Target: PhoP regulatory network protein YrbL from Loktanella salsilacus, possibly a single domain of it: MKTAPVISVSHLNWISKGYQRLVFIHPNDDKKILKVSYNGEMTDKLLRNAPIADRSNNRHVSREHHVYKKNTRLLAMHPFDAPIPHFFGTIETDIGNADVYEGLFRQDRSKLGLTLEQVILRDLMGRKTLADLNSFVARLDSWNIPVTDLNAKNIAYGFRGNKRVFVLVDGFGDYRRLPLASWSRRIRLQRTSMAYSEIANRLGFVWESNARLFRF

Starting minibinder: MTPEERLEALQRALREAFREAREAYDEAMAELAAQGLPDEEAERRDDELFRQHMRAIRRALRQFYADLEAD

Here is the predicted structure of the unmutated complex.
Amino acid sequence: MKTAPVISVSHLNWISKGYQRLVFIHPNDDKKILKVSYNGEMTDKLLRNAPIADRSNNRHVSREHHVYKKNTRLLAMHPFDAPIPHFFGTIETDIGNADVYEGLFRQDRSKLGLTLEQVILRDLMGRKTLADLNSFVARLDSWNIPVTDLNAKNIAYGFRGNKRVFVLVDGFGDYRRLPLASWSRRIRLQRTSMAYSEIANRLGFVWESNARLFRF
Amino acid sequence: MTPEERLEALQRALREAFREAREAYDEAMAELAAQGLPDEEAERRDDELFRQHMRAIRRALRQFYADLEAD
């Protein structure tokens, strides 16, 4: 690859903060976001001024990249059905390396899509939105995606073109060294069912484990 | 009461509020079904009851978060 210009984000406000990452709207493409990694021990001042080399030690990022490698074919064949954001590679920024993802935004692209928790708390769950949530369950079931933190705060409801969809925006990837333990379909379905049951308990849904869907 | 015991009590209250909302919703849906309304009217009333249920869920969650902040 030819050299790419260093993208300046140090002057921008981050729009979200996740586990060891800051999220920015891509300054040159408002359909994308940048996730910039930082060390968990860094101060806000140090983070803003940290050299690029000091920002490179992120196993979480590496494990996400592996998920995209394992799903390359499905992402190419079924791009609108992807239950995770599209990934566009890693770039250099003035505060460190950043992964470039599809932005799941509200209709106003200046804001990230609501999380499932926020959808409920803002009285936005109707029958159509419930159907969209159950579409997400089915889509995640059909893809080869190990989940590590499937919860209501990591499921975003945002626009992909003119259609609003639920997407798992964080909490996927293989945190464990399980070279012999495959992420078999049975194991993935067991883990997601446990996570969906917890979501249901916390938010007042009913998780129907045999049918693999939420209801009220 | 310890902080852990208080959290558990608040979580139990939330689960009870969810259970009460579920019972009320199930009862209302059974009453709707018994009326034998035309399909269009039944769908409209179904959506109305679903929205009422979702408001009950939201009220329970808001109360839980408010109680969590109080102490």
């Amino acid at each position: 690859m030819k050299t790419a210009p260093v993208i300046s984000v140090s002057h921008l406000n981050w729009i979200s903060k996740g586990y060891q990452r800051l999220v920015f709207i891509h300054p040159n493409d408002d359909k994308k976001i940048l996730k910039v990694s930082y060390n968990g021990e860094m101060t806000d001042k140090l983070l803003r001024n940290a050299p690029i080399a000091d920002r490179s030690n992120n196993r979480h990022v590496s494990r996400e990249h592996h998920v995209y490698k394992k799903n390359t074919r499905l992402l190419a064949m079924h791009p609108f059905d992807a239950p995770i954001p599209h990934f566009f590679g890693t770039i250099e920024t003035d505060i460190g390396n950043a992964d470039v993802y599809e932005g799941l935004f509200r209709q106003d692209r200046s804001k990230l899509g609501l999380t499932l928790e926020q959808v409920i708390l803002r009285d936005l769950m109707g029958r159509k939105t419930l159907a969209d949530l159950n579409s997400f369950v089915a889509r995640l079931d059909s893809w080869n995606i190990p989940v590590t933190d499937l919860n209501a705060k990591n499921i975003a409801y945002g626009f992909r073109g003119n259609k609003r969809v639920f997407v798992l925006v964080d909490g996927f990837g293989d945190y464990r060294r399980l070279p012999l333990a495959s992420w078999s379909r049975r194991i993935r379905l067991q883990r997601t069912s446990m996570a969906y049951s917890e979501i249901a308990n916390r938010l007042g849904f009913v998780w129907e484990s045999n049918a693999r869907l939420f209801r009220f | 009461m310890t902080p852990e015991e208080r959290l558990e009590a608040l979580q139990r209250a939330l689960r009870e509020a969810f259970r009460e909302a579920r019972e009320a919703y199930d009862e209302a849906m059974a009453e709707l079904a018994a009326q034998g309304l035309p399909d269009e009217e039944a769908e409209r009333r179904d959506d109305e009851l679903f929205r009422q249920h979702m408001r009950a869920i939201r009220r329970a969650l808001r109360q839980f978060y408010a109680d969590l902040e109080a102490d």

All structures and outcomes here came from computational prediction, and none was confirmed by experiment.

Design 1, with R22E/M54L/Y65F, was predicted to be a much weaker hit than the starting lead and had no reliable pose. Binder Arg22 had lain against target Val206 and Phe216, hydrogen-bonding to the latter's backbone. Met54 had touched target Met125 and Phe216, and Tyr65 had hydrogen-bonded to target Glu117. Glutamate and phenylalanine cannot donate those bonds, a possible cause, though the mutations were not separated.

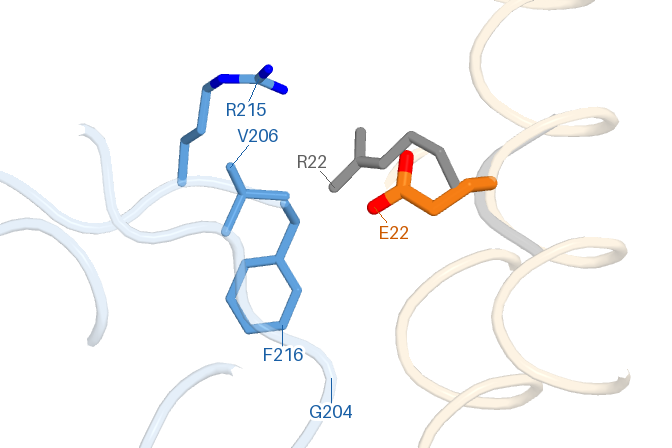
R22E laid onto the lead's pose near target Val206, Arg215 and Phe216, with the old side chain gray, the new one orange and target residues blue. Throughout, dashed lines are the polar contacts of just the one model drawn; the discussion ignores those that don't recur across predictions.

In design 2, M29L/M54L/R58K made the binder less sticky in the prediction, and its placement was uncertain. Binder Met29 had only grazed target Arg127, while Arg58 had rested on target Leu121 and Asp123. Each mutation preserved its residue's general chemistry, and the old contacts did not explain the decline.

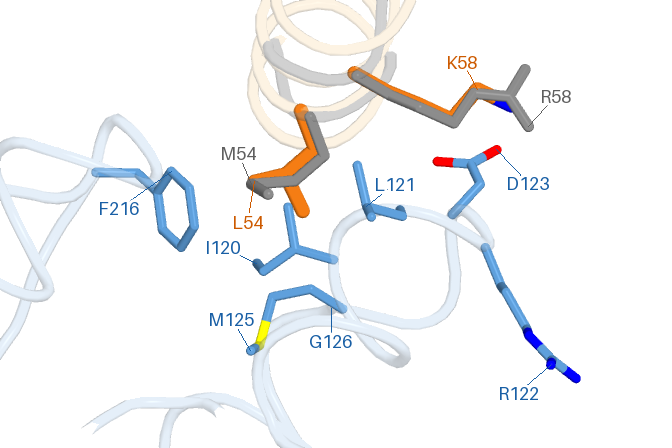
M54L and R58K near target Leu121, Asp123, Met125 and Phe216.

Carrying F18E, design 3 was expected to bind far more weakly than the current lead. The Phe18 ring, on the binder's first helix, had covered target Arg202, Leu203 and Gly204. No dependable pose remained with glutamate, suggesting that this patch needed a broad nonpolar surface more than a charge complementary to Arg202.

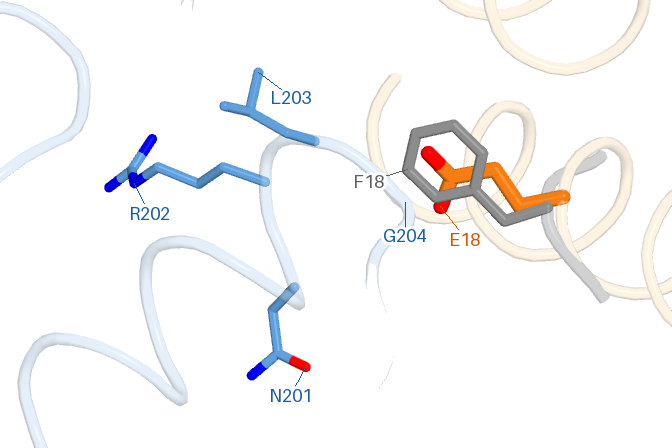
F18E laid onto the lead's pose beside target Arg202, Leu203 and Gly204.

Design 4, with R22F, was a much weaker predicted hit and lacked a settled pose. A ring might seem suited to target Val206 and Phe216, but it has neither arginine's flexibility nor a donor for the Phe216 backbone. Hydrophobic bulk evidently could not replace binder Arg22.

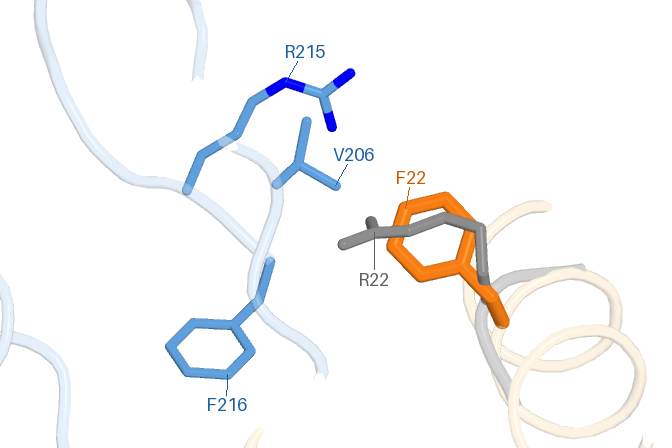
R22F laid onto the lead's pose near target Val206, Arg215 and Phe216.

In design 5, R62K left the modelled stickiness about the same. Arginine and lysine at this position on the binder's second helix both just brushed target Leu121, so there was probably little to lose. The mutation was not kept.

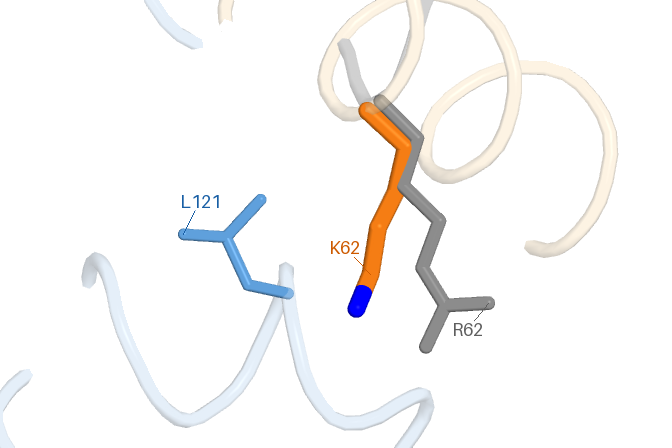
R62K beside target Leu121.

Carrying M54L alone, design 6 was predicted to bind about as well as the current lead. Leucine met target Met125 and Phe216 as methionine had, consistent with a site accepting either nonpolar chain. Target Arg127 lost its hydrogen bond with binder Tyr25 and gained a salt bridge with binder Asp47. The lead stayed unchanged.

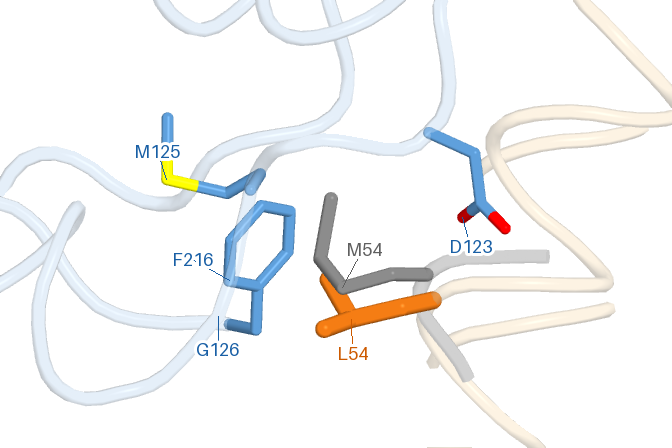
M54L near target Met125 and Phe216.

Design 7, with Y25A/F50Y/L61I, was computed to be a much weaker hit, with no trustworthy pose. Binder Tyr25 had engaged target Arg127 and Phe216, Phe50 had nestled among target Met125, Gly126, Arg127, Leu130 and Phe216, and Leu61 had met target Leu121 and Leu203. Removing a ring, adding a hydroxyl in close quarters or shifting a side-chain branch could each have spoiled the fit.

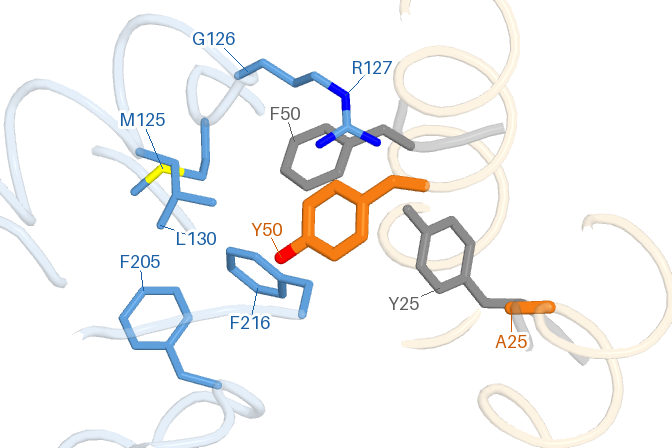
Y25A and F50Y laid onto the lead's pose near target Met125, Gly126, Arg127, Leu130 and Phe216.

In design 8, L14R made the binder far stickier in the prediction, and it became the current lead. Leu14, on the first helix, had scarcely reached target Arg202, whereas arginine lay against it. Arginines can stack despite their like charges, so the longer reach and flat end group may have supplied useful surface. Binder Arg55 also gained contact with target Asp123, and binder Ile57 with target Phe216.

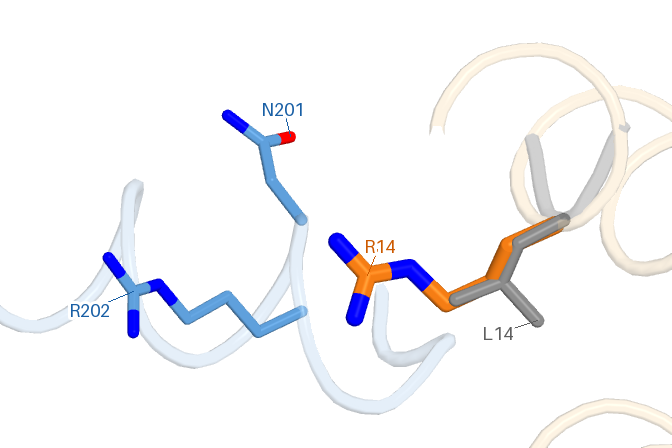
L14R near target Asn201 and Arg202.

Carrying R22V/R55Y/L61F, design 9 was expected to bind far more weakly than the current lead and could not be placed reliably. Valine lacked the reach and donor groups of binder Arg22, tyrosine removed a positive charge beside target Asp123, and phenylalanine may have crowded target Leu121 and Leu203. The loss echoed the other Arg22 replacements but could not be assigned to one mutation.

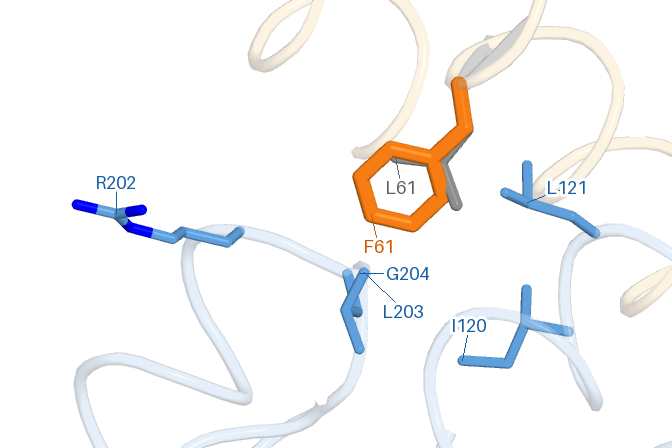
L61F laid onto the lead's pose near target Ile120, Leu121 and Leu203.

Design 10, with F50Y/R58Y/Y65R, was a much weaker predicted hit, and its pose was unresolved. It added a hydroxyl to the enclosed binder Phe50, removed the charge of Arg58 beside target Asp123, and replaced the Tyr65 ring that had met target Glu117 and Leu121. Any of these might have outweighed a possible attraction between Arg65 and Glu117.

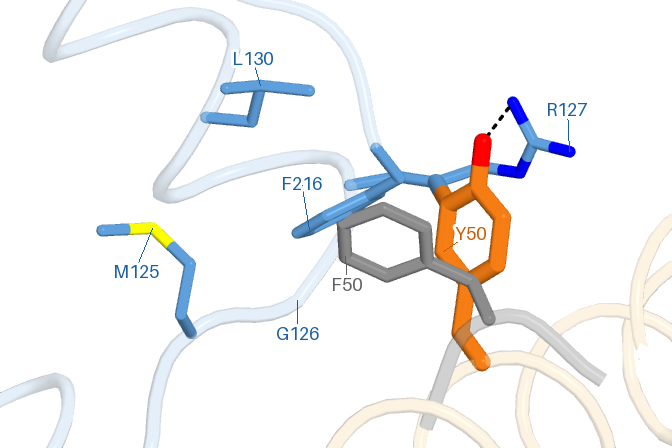
F50Y among target Met125, Gly126, Arg127, Leu130 and Phe216.

In design 11, D39S/M54L/Y65H increased the modelled stickiness, and all three mutations entered the current lead. Binder position 39 had no persistent target contact before or after. Leu54 kept target Met125 and Phe216 but lost Ile120, which binder Leu61 picked up. His65, a smaller polar ring, preserved tyrosine's hydrogen bond to target Glu117 and its contact with Leu121.

Target Arg127 again exchanged binder Tyr25 for Asp47, and binder Phe50 lost touch with target Met125 and Leu130. Since M54L alone had been neutral in an earlier lead, the gain may have involved the other mutations, but none was isolated.

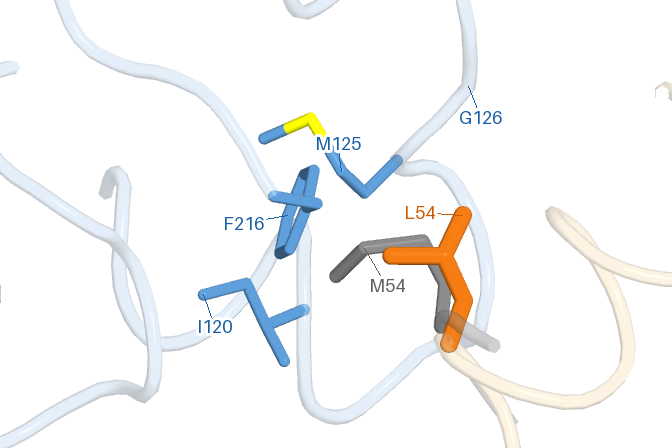
M54L near target Ile120, Met125 and Phe216.

Carrying R14K/E43Q/L61H, design 12 was predicted to bind far more weakly than the current lead, with no credible pose. Binder Glu43 had made no lasting target contact. Lysine lacked the flat group of binder Arg14 beside target Arg202, and histidine brought polarity to where Leu61 had met target Ile120, Leu121 and Leu203. Either change was a plausible cause.

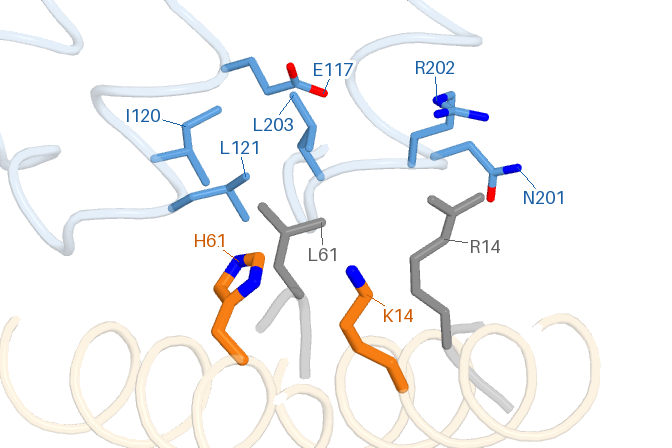
L61H and R14K near target Ile120, Leu121, Arg202 and Leu203.

Design 13, with E16R/D26Q/R58K, was a stronger predicted hit and became the current lead. Binder positions 16 and 26 made no stable target contact in either form. Lys58 retained arginine's contact with target Leu121 and salt bridge to Asp123. Binder Arg22 no longer sat near the like-charged target Arg215, and binder His65 lost contact with Leu121. Less repulsion or the higher net positive charge may have helped, but the contacts offered no clear explanation.

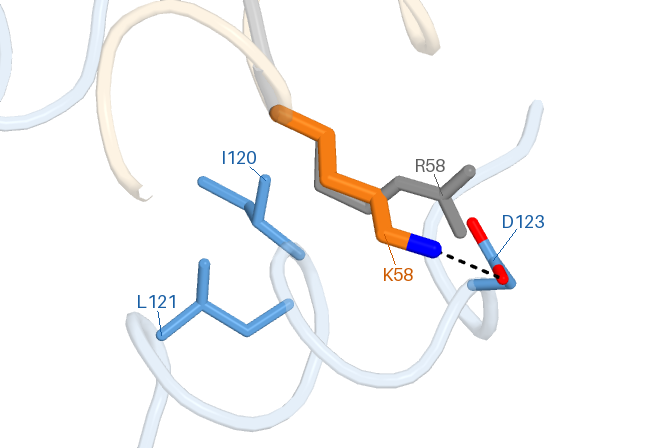
R58K near target Ile120, Leu121 and Asp123.

In design 14, F18L/F50Y/I57L made the binder far less sticky in the prediction and left its pose in doubt. Leucine offered less surface than binder Phe18 over target Arg202 to Gly204, and Leu57 changed the shape facing Gly204. Tyr50 added a hydroxyl near target Gly126, Arg127 and Phe216. Every design containing F50Y had fared badly, though always alongside other mutations.

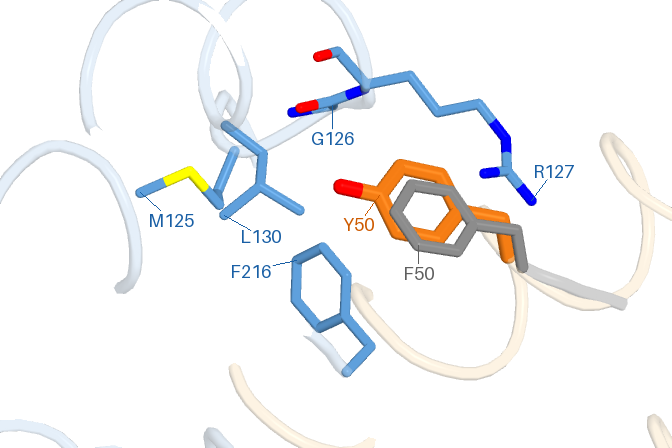
F50Y near target Gly126, Arg127 and Phe216.

Carrying K58R/R62K/H65F, design 15 was expected to bind more weakly than the current lead. Binder Arg58 still touched target Leu121 and Asp123 but lacked the salt bridge. Lys62 lost the hydrogen bond that Arg62 now made to the Leu121 backbone, and Phe65 traded the hydrogen bond to target Glu117 for contact with Leu121. Together, these polar losses probably explained the decline.

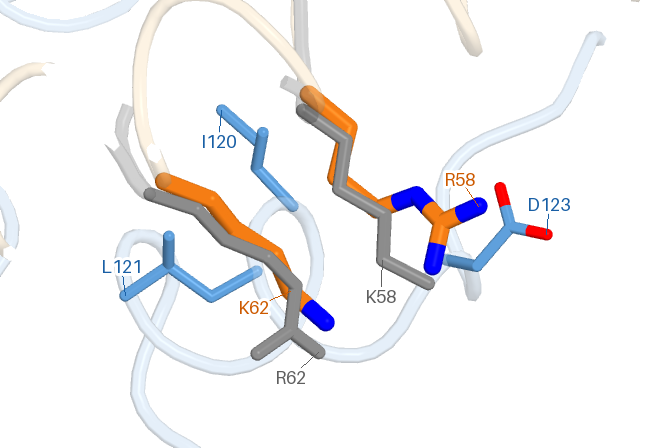
K58R and R62K near target Ile120, Leu121 and Asp123.

Design 16, with R14T, was a much weaker predicted hit and had no convincing pose. Threonine was probably too short to lie along target Arg202, and it also favors helices less than arginine or leucine does.

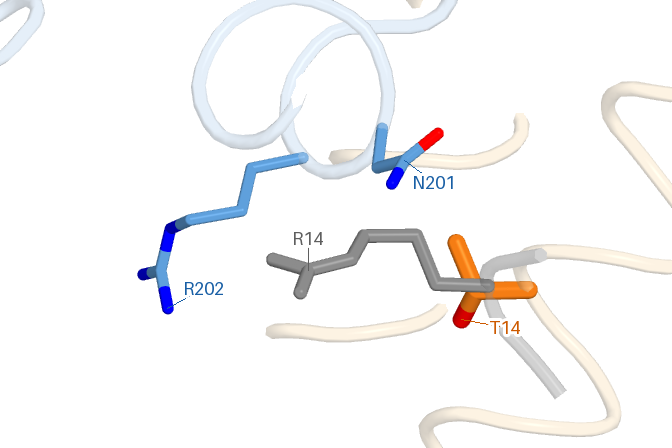
R14T near target Asn201 and Arg202.

The best was design 13, carrying L14R/E16R/D26Q/D39S/M54L/R58K/Y65H. It had a confidently modelled interface and was predicted to bind far better than the starting minibinder.

Final sequence: MTPEERLEALQRARRRAFREAREAYQEAMAELAAQGLPSEEAERRDDELFRQHLRAIKRALRQFHADLEAD

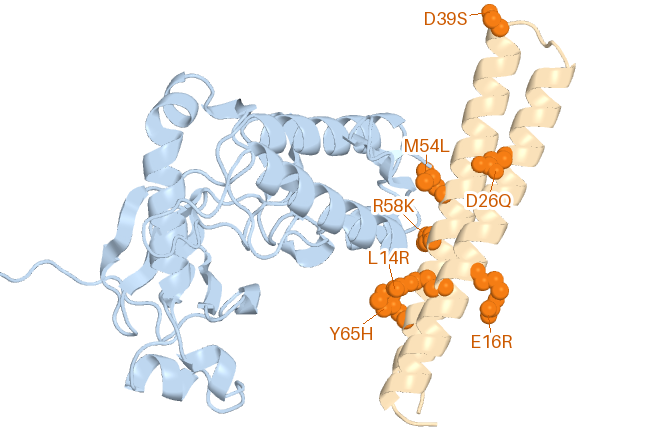
The final complex, with the target pale blue, the binder pale orange and side chains that differ from the start as orange spheres.

On the binder's first helix, the predictions favored Arg14 against target Arg202, the Phe18 ring over target Arg202 to Gly204, and Arg22 beside target Val206. Single mutations supported each choice.

On the second helix, where the evidence came mostly from combined mutations and modelled contacts, they favored a nonpolar center. Phe50 and leucine or methionine at 54 met target Phe216 alongside His53, Ile57 faced target Gly204, and Leu61 met target Ile120, Leu121 and Leu203. Polar partners flanked this center: binder Asp46 and Asp47 for target Arg127, a positive residue at 58 for Asp123, Arg62 for the Leu121 backbone, and a hydrogen-bonding ring at 65 for Glu117.

The predictions most clearly disfavored threonine at binder position 14, glutamate at 18 and phenylalanine at 22. Other replacements of Arg22 or Leu61, tyrosine at 50 and phenylalanine at 65 also appeared only in designs with weaker predicted binding, although none of these was tested alone.